# Side-chain edits in a minibinder against Hfq

A phenylalanine on the N-terminal helix of the RNA-binding protein Hfq marks a site that extends across neighbouring strands and into the C-terminal tail. The binder is a 94-residue miniprotein with a short strand and three helices. All structures and binding effects here are computed, and none is measured.

Target sequence: MPAEKTQNVQDVFLNYIRKNKAPVTIFLVNGVKLQGIVTWFDNFSLLLRRDGHTQLVYKHAISTIMPASPVQLFEPTKEEVEA

Starting binder: SSPPGLFLGVHEGLLPEAVRKRFEFLARMLAENAEEIKEALREGVREMYPGLSEEEVERKVEEQFEMFKRYARYFARHPERYIRIMRRFAEEHQ

Here is the predicted structure of the unmutated complex.
Amino acid sequence: MPAEKTQNVQDVFLNYIRKNKAPVTIFLVNGVKLQGIVTWFDNFSLLLRRDGHTQLVYKHAISTIMPASPVQLFEPTKEEVEA
Amino acid sequence: SSPPGLFLGVHEGLLPEAVRKRFEFLARMLAENAEEIKEALREGVREMYPGLSEEEVERKVEEQFEMFKRYARYFARHPERYIRIMRRFAEEHQ
């Protein structure tokens, strides 16, 4: 149950950035940085497109995905952010 | 003015220690690679908003970069708040 809810949260985020065609920077755990648009994903990997090329990225290699433009995912209060 | 979203690509689940480590890593990457990351943000802003002037692009890039820095530091200190927020987001967008 908790593991399924966590995976569901991550899938919701990935689907949101895919649907919005949000440009992202993907930080890999080894420090490599990739840039592009997520066009597809499954339980283990995603496809990242840049300049007409597509590369396969395994989720276990990903540290963080950072959207290049605002994506409305959450609103912490100003107190929570500024504290 | 909603904060931009951040995804943590961990399959261990949204556990506080995993979240803390990922935001600590993000904070270091932002601090150590500011100009490279701003250039990537600039490319993304231009692609998403092709009609913006260079001044508007730079303003958005600076705002986003500073916001990511604040959020990375904040959620490294308060990983449970990130987890709660992301679970709420997922419930609303199922």
């Amino acid at each position: 149950m908790p593991a399924e809810k966590t995976q569901n949260v991550q899938d919701v985020f990935l689907n949101y950035i895919r649907k919005n065609k949000a440009p992202v920077t993907i930080f890999l755990v080894n420090g490599v940085k990739l840039q592009g648009i997520v066009t597809w994903f499954d339980n283990f990997s995603l496809l990242l497109r840049r300049d007409g090329h597509t590369q396969l990225v395994y989720k276990h290699a990903i540290s963080t995905i950072m959207p290049a433009s605002p994506v409305q995912l959450f609103e912490p209060t100003k107190e929570e952010v500024e504290a | 003015s909603s904060p931009p979203g951040l995804f943590l690509g961990v399959h261990e689940g949204l556990l506080p220690e995993a979240v803390r480590k990922r935001f600590e890593f993000l904070a270091r990457m932002l601090a150590e690679n500011a100009e490279e990351i701003k250039e990537a943000l600039r490319e993304g802003v231009r692609e998403m908003y092709p009609g913006l002037s260079e001044e508007e692009v730079e303003r958005k890039v600076e705002e986003q970069f500073e916001m990511f820095k604040r959020y990375a530091r904040y959620f490294a200190r308060h990983p449970e708040r990130y987890i709660r927020i992301m679970r709420r987001f997922a419930e609303e967008h199922q």

Each trial edits the baseline, the best design up to that point.

## 1. Glu47 to Phe

Changing binder Glu47 to Phe, in helix 1, leaves the ranking about the same. The glutamate only grazes target Pro23 and Ile37, whereas the ring rests against both. This added hydrophobic contact brings no evident benefit and is not kept.

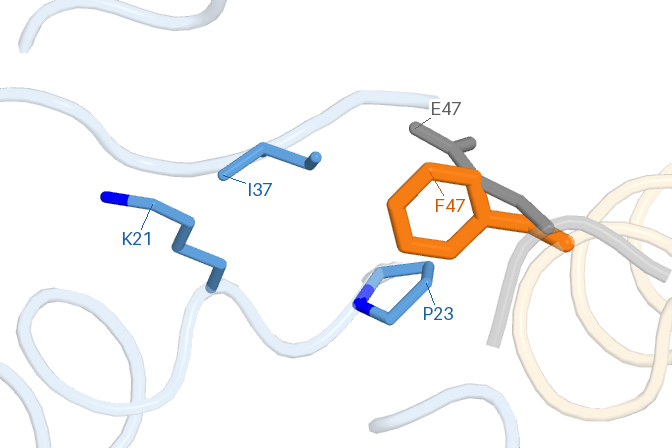
Glu47 to Phe, with the old side chain gray, the new one orange, and target Lys21, Pro23 and Ile37 blue. Only one of the repeated predictions is pictured each time, with dashes for its possible hydrogen bonds; the text goes by what most predictions agree on, which may be fewer bonds.

## 2. Gly44 to Ser

Gly44 to Ser, also in binder helix 1, is predicted to be tolerated, without gain. Serine meets target Ala68, which glycine scarcely reaches, but binder Gln64 loses its hydrogen bond to that residue's backbone. The changes may offset each other, and the baseline stays.

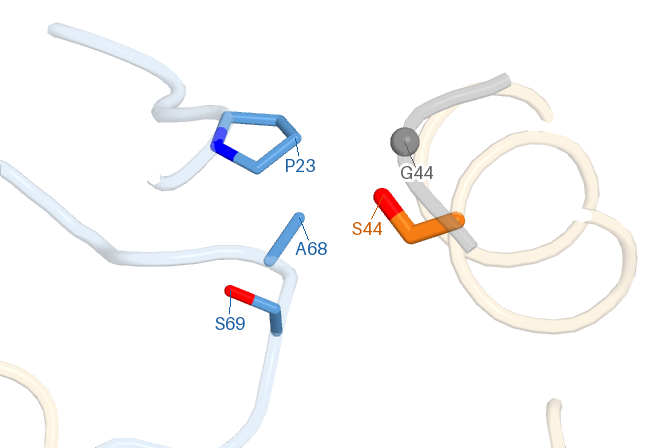
Gly44 to Ser beside target Pro23, Ala68 and Ser69.

## 3. Ala40 to Asn

With Ala40 changed to Asn in helix 1, the binder ranks level with the baseline. Asparagine keeps alanine's contact with target Gln35 and adds a hydrogen bond to it from the binder backbone, apparently too little to matter. The edit is dropped.

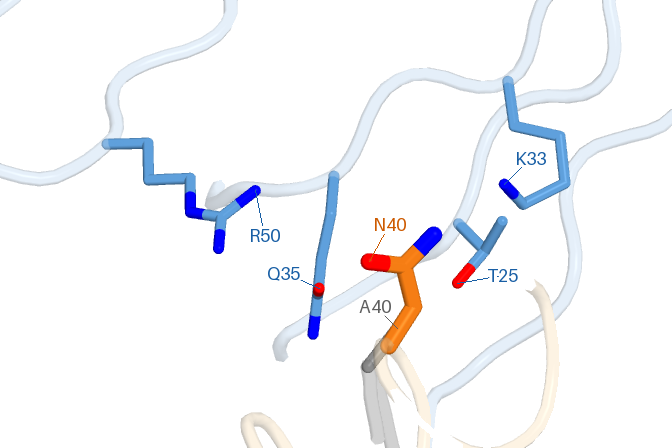
Ala40 to Asn among target Thr25, Lys33, Gln35 and Arg50.

## 4. Phe7 to His

Phe7 to His, on the binder strand, is predicted to be severely damaging. Phenylalanine nestles among target Gln10, Phe13, Leu14 and Ile65, and its backbone pairs with that of Ile65. The variant cannot be placed reliably, plausibly because a smaller, polar ring suits this largely hydrophobic pocket poorly.

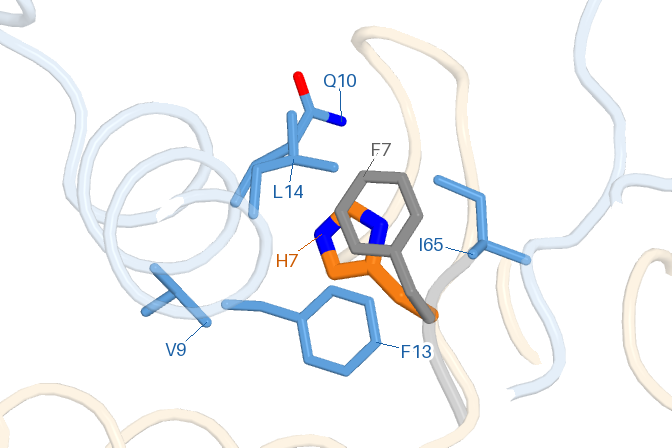
Phe7 to His with target Gln10, Phe13, Leu14 and Ile65.

## 5. Phe7 to Asn and Arg22 to Ser

Predicted affinity decreases when the binder edits Phe7 to Asn and Arg22 to Ser are combined. They remove the pocket-filling ring and a helix 1 side chain that lies against target Ser63, and no dependable complex emerges. A hydrophobic preference at position 7 would fit, but the edits' effects cannot be separated.

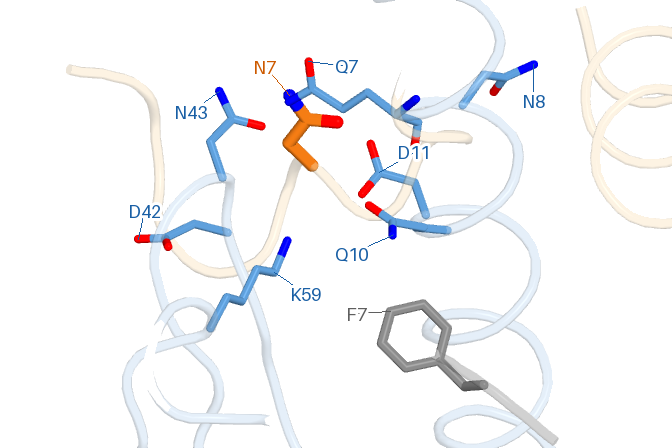
Phe7 to Asn, overlaid on the baseline pose, near target Gln10, Asp11 and Lys59.

## 6. Gly9 to Lys

Gly9 to Lys, in the loop after the binder strand, is expected to hurt. Glycine makes a backbone-to-backbone hydrogen bond with target Ser63, while the variant's placement is uncertain. So close an approach may leave little room for a long side chain.

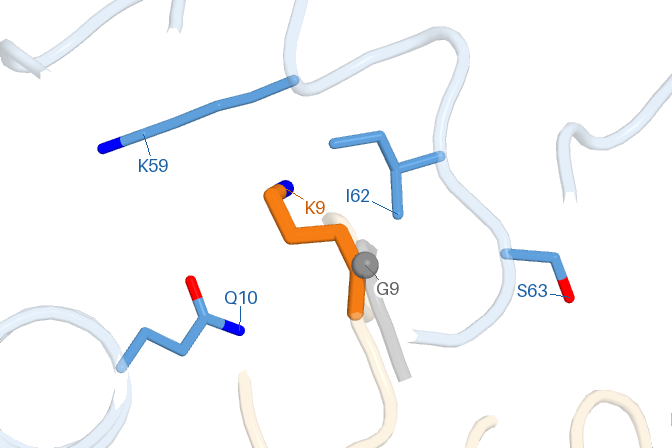
Gly9 to Lys near target Gln10, Lys59, Ile62 and Ser63.

## 7. Met48 to Asp

The binder with Met48 changed to Asp, in helix 1, is inferior by the score. Methionine covers target Ala22, Pro23 and Ser69, and a short, charged side chain is probably a poor substitute on this mostly nonpolar patch. The variant gives no trustworthy pose to confirm this.

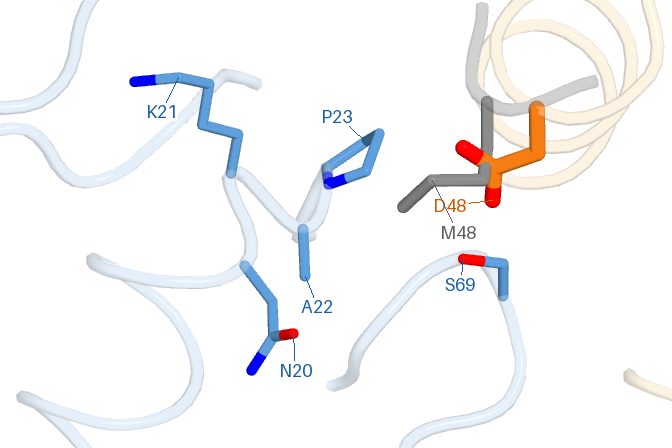
Met48 to Asp, overlaid on the baseline pose, beside target Ala22, Pro23 and Ser69.

## 8. Phe75 to Leu

Phe75 to Leu, in binder helix 2, is predicted to be neutral. Neither side chain touches the target consistently, which may explain the indifference. The starting design remains the baseline.

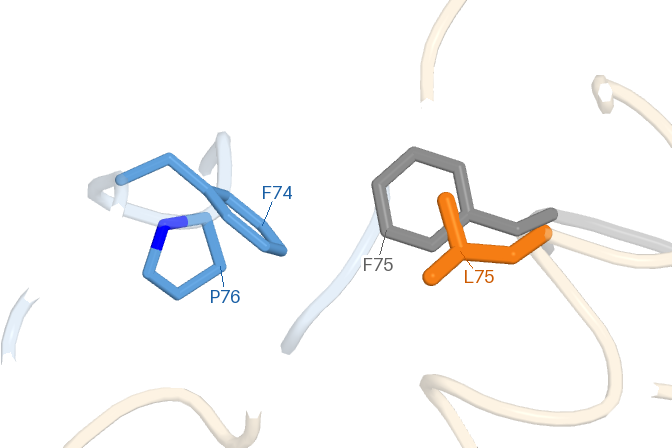
Phe75 to Leu with target Phe74 and Pro76.

## 9. Ala40 to Met

Ala40 to Met in the binder ranks better and is carried forward. Alanine contacts only target Gln35; methionine also reaches Thr25 and Lys33, and its backbone hydrogen-bonds to Gln35. Asparagine makes that bond without benefit, so the gain more likely comes from the long nonpolar side chain spreading across the target strands.

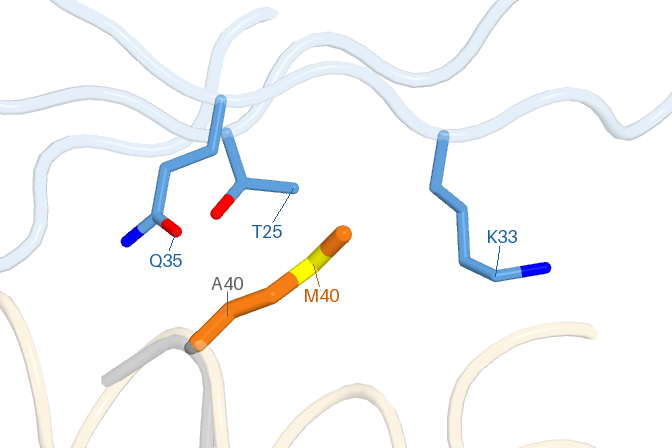
Ala40 to Met against target Thr25, Lys33 and Gln35.

## 10. Leu26 to Met

Leu26 to Met, in binder helix 1, ranks worse than the new baseline. Leucine sits against target Phe27, and methionine keeps that contact while adding target Met66. The contacts do not explain the decline.

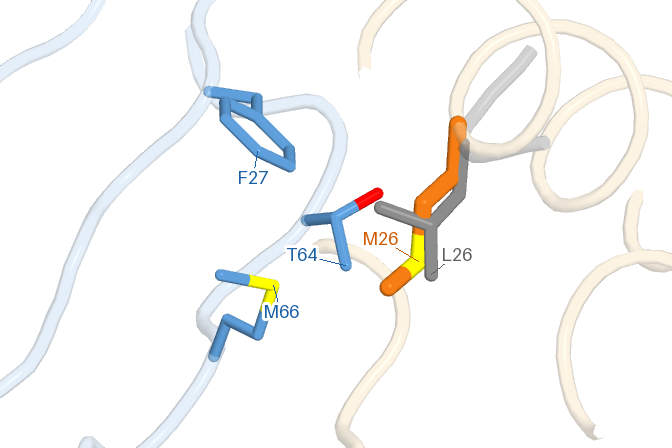
Leu26 to Met beside target Phe27, Thr64 and Met66.

## 11. Leu26 to Pro

Changing binder Leu26 to Pro is predicted to be damaging. Its contact shifts from target Phe27 to Thr64, and binder Met29 also loses Phe27. Proline may distort the helix, and both substitutions together suggest that leucine's branched shape fits particularly well.

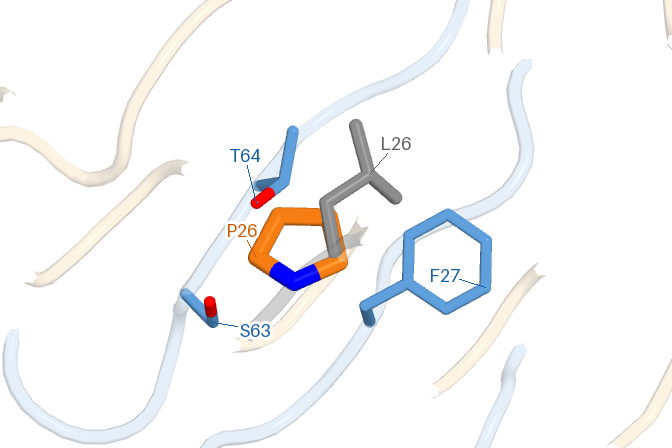
Leu26 to Pro beside target Phe27, Ser63 and Thr64.

## 12. Leu6 to Arg and Glu91 to Lys

With the binder edits Leu6 to Arg and Glu91 to Lys, predicted affinity decreases sharply. Leu6, on the strand, lies against target Met66, whereas Glu91 in helix 3 has no lasting target contact. The variant has no reliable pose. A charge at the strand pairing could be responsible, but so could the charge reversal in the helix.

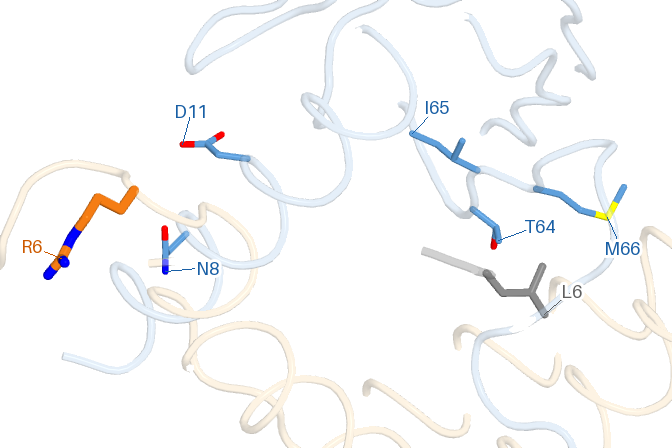
Leu6 to Arg, overlaid on the baseline pose, near target Thr64, Ile65 and Met66.

## 13. Phe68 to Tyr

Phe68 to Tyr, in binder helix 2, is far superior by the score and joins Met40 in the baseline. The ring stays against target Met66 and gains a hydrogen bond to the backbone of target Pro67. The added hydroxyl probably satisfies a carbonyl there without sacrificing aromatic packing.

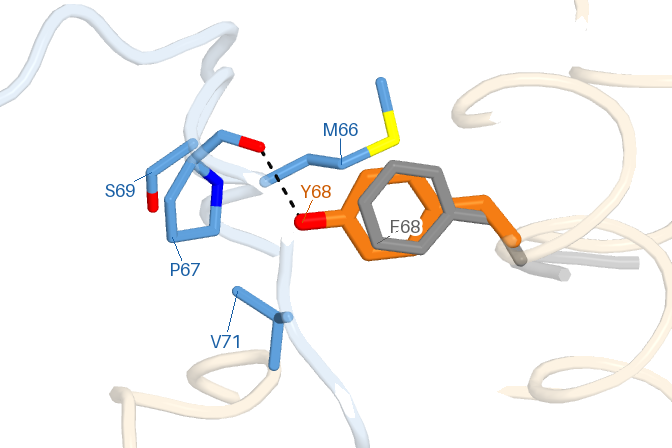
Phe68 to Tyr with target Met66, Pro67, Ser69 and Val71.

## 14. Ala18 to Ile and Gly44 to Asp

Together, Ala18 to Ile and Gly44 to Asp in binder helix 1 leave the ranking essentially unchanged. Position 18 has no persistent target contact either way. Aspartate turns glycine's faint approaches into packing with target Pro23 and Ala68 and a hydrogen bond to Gln35. Losses elsewhere, including binder Leu41 against target Met66, may cancel this. The pair is not adopted.

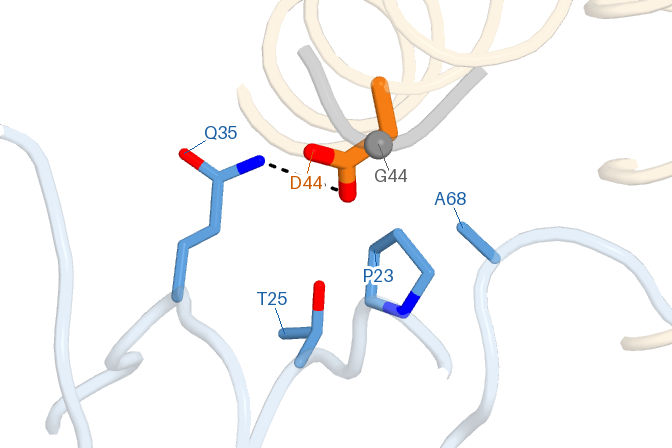
Gly44 to Asp among target Pro23, Thr25, Gln35 and Ala68.

## 15. Leu6 to Ala

Trimming binder Leu6 to Ala is predicted to be tolerated, and the baseline stands. Contacts with target Thr64 and Met66 give way to one with Phe13 and a backbone pairing with Ile65. The strand seems able to adjust, making leucine's bulk dispensable.

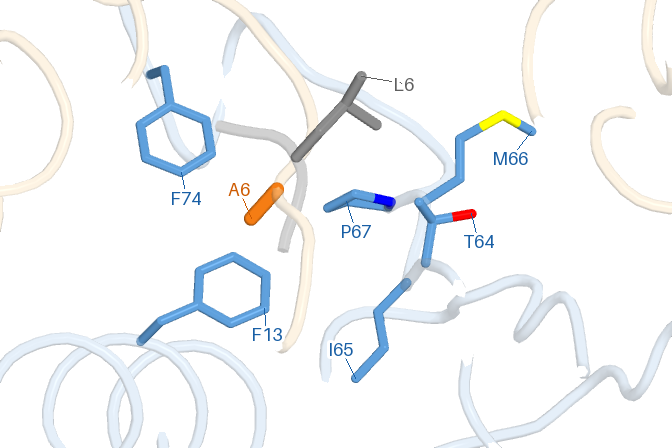
Leu6 to Ala near target Phe13, Thr64, Ile65 and Met66.

## 16. Gly5 to Val and Gly44 to Asp

The binder edits Gly5 to Val and Gly44 to Asp are jointly expected to help, and both are kept. In the loop before the strand, glycine merely brushes the target, whereas valine contacts target Phe13 and Val71 and pairs with the Val71 backbone, perhaps extending the strand pairing. Asp44 repeats its contacts from trial 14. That earlier neutral result hints at a role for valine, but neither edit is tested alone.

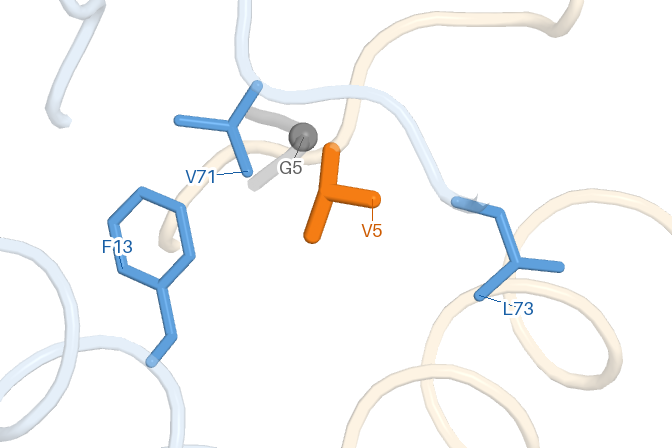
Gly5 to Val with target Phe13, Val71 and Leu73.

## What the target wants from a binder

The best design, from trial 16, carries Val5, Met40, Asp44 and Tyr68. It ranks far better than the start, and its interface is predicted with confidence.

Final binder: SSPPVLFLGVHEGLLPEAVRKRFEFLARMLAENAEEIKEMLREDVREMYPGLSEEEVERKVEEQFEMYKRYARYFARHPERYIRIMRRFAEEHQ

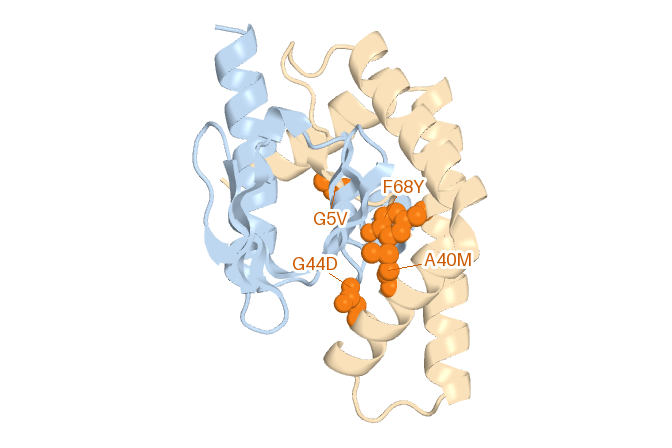
The final complex, with the target pale blue, the binder pale orange and side chains that differ from the start as orange spheres.

The predictions favor a binder whose backbone pairs with target Ser63, Ile65 and Val71, with phenylalanine at binder position 7 filling the hydrophobic pocket and glycine at 9. Along helix 1, they favor leucine at 26 against target Phe27, and methionines at 40, by target Lys33 and Gln35, and at 48, by target Pro23. At binder position 68, tyrosine offers both a ring and a hydrogen-bond donor and gives the largest predicted gain. Val5 and Asp44 are favored as a pair.

The predictions argue against polar replacements at binder position 7, lysine at 9, aspartate at 48, methionine or proline at 26, and Arg6 combined with Lys91. Extra contact alone is no guarantee of improvement, as binder Phe47 and Met26 show.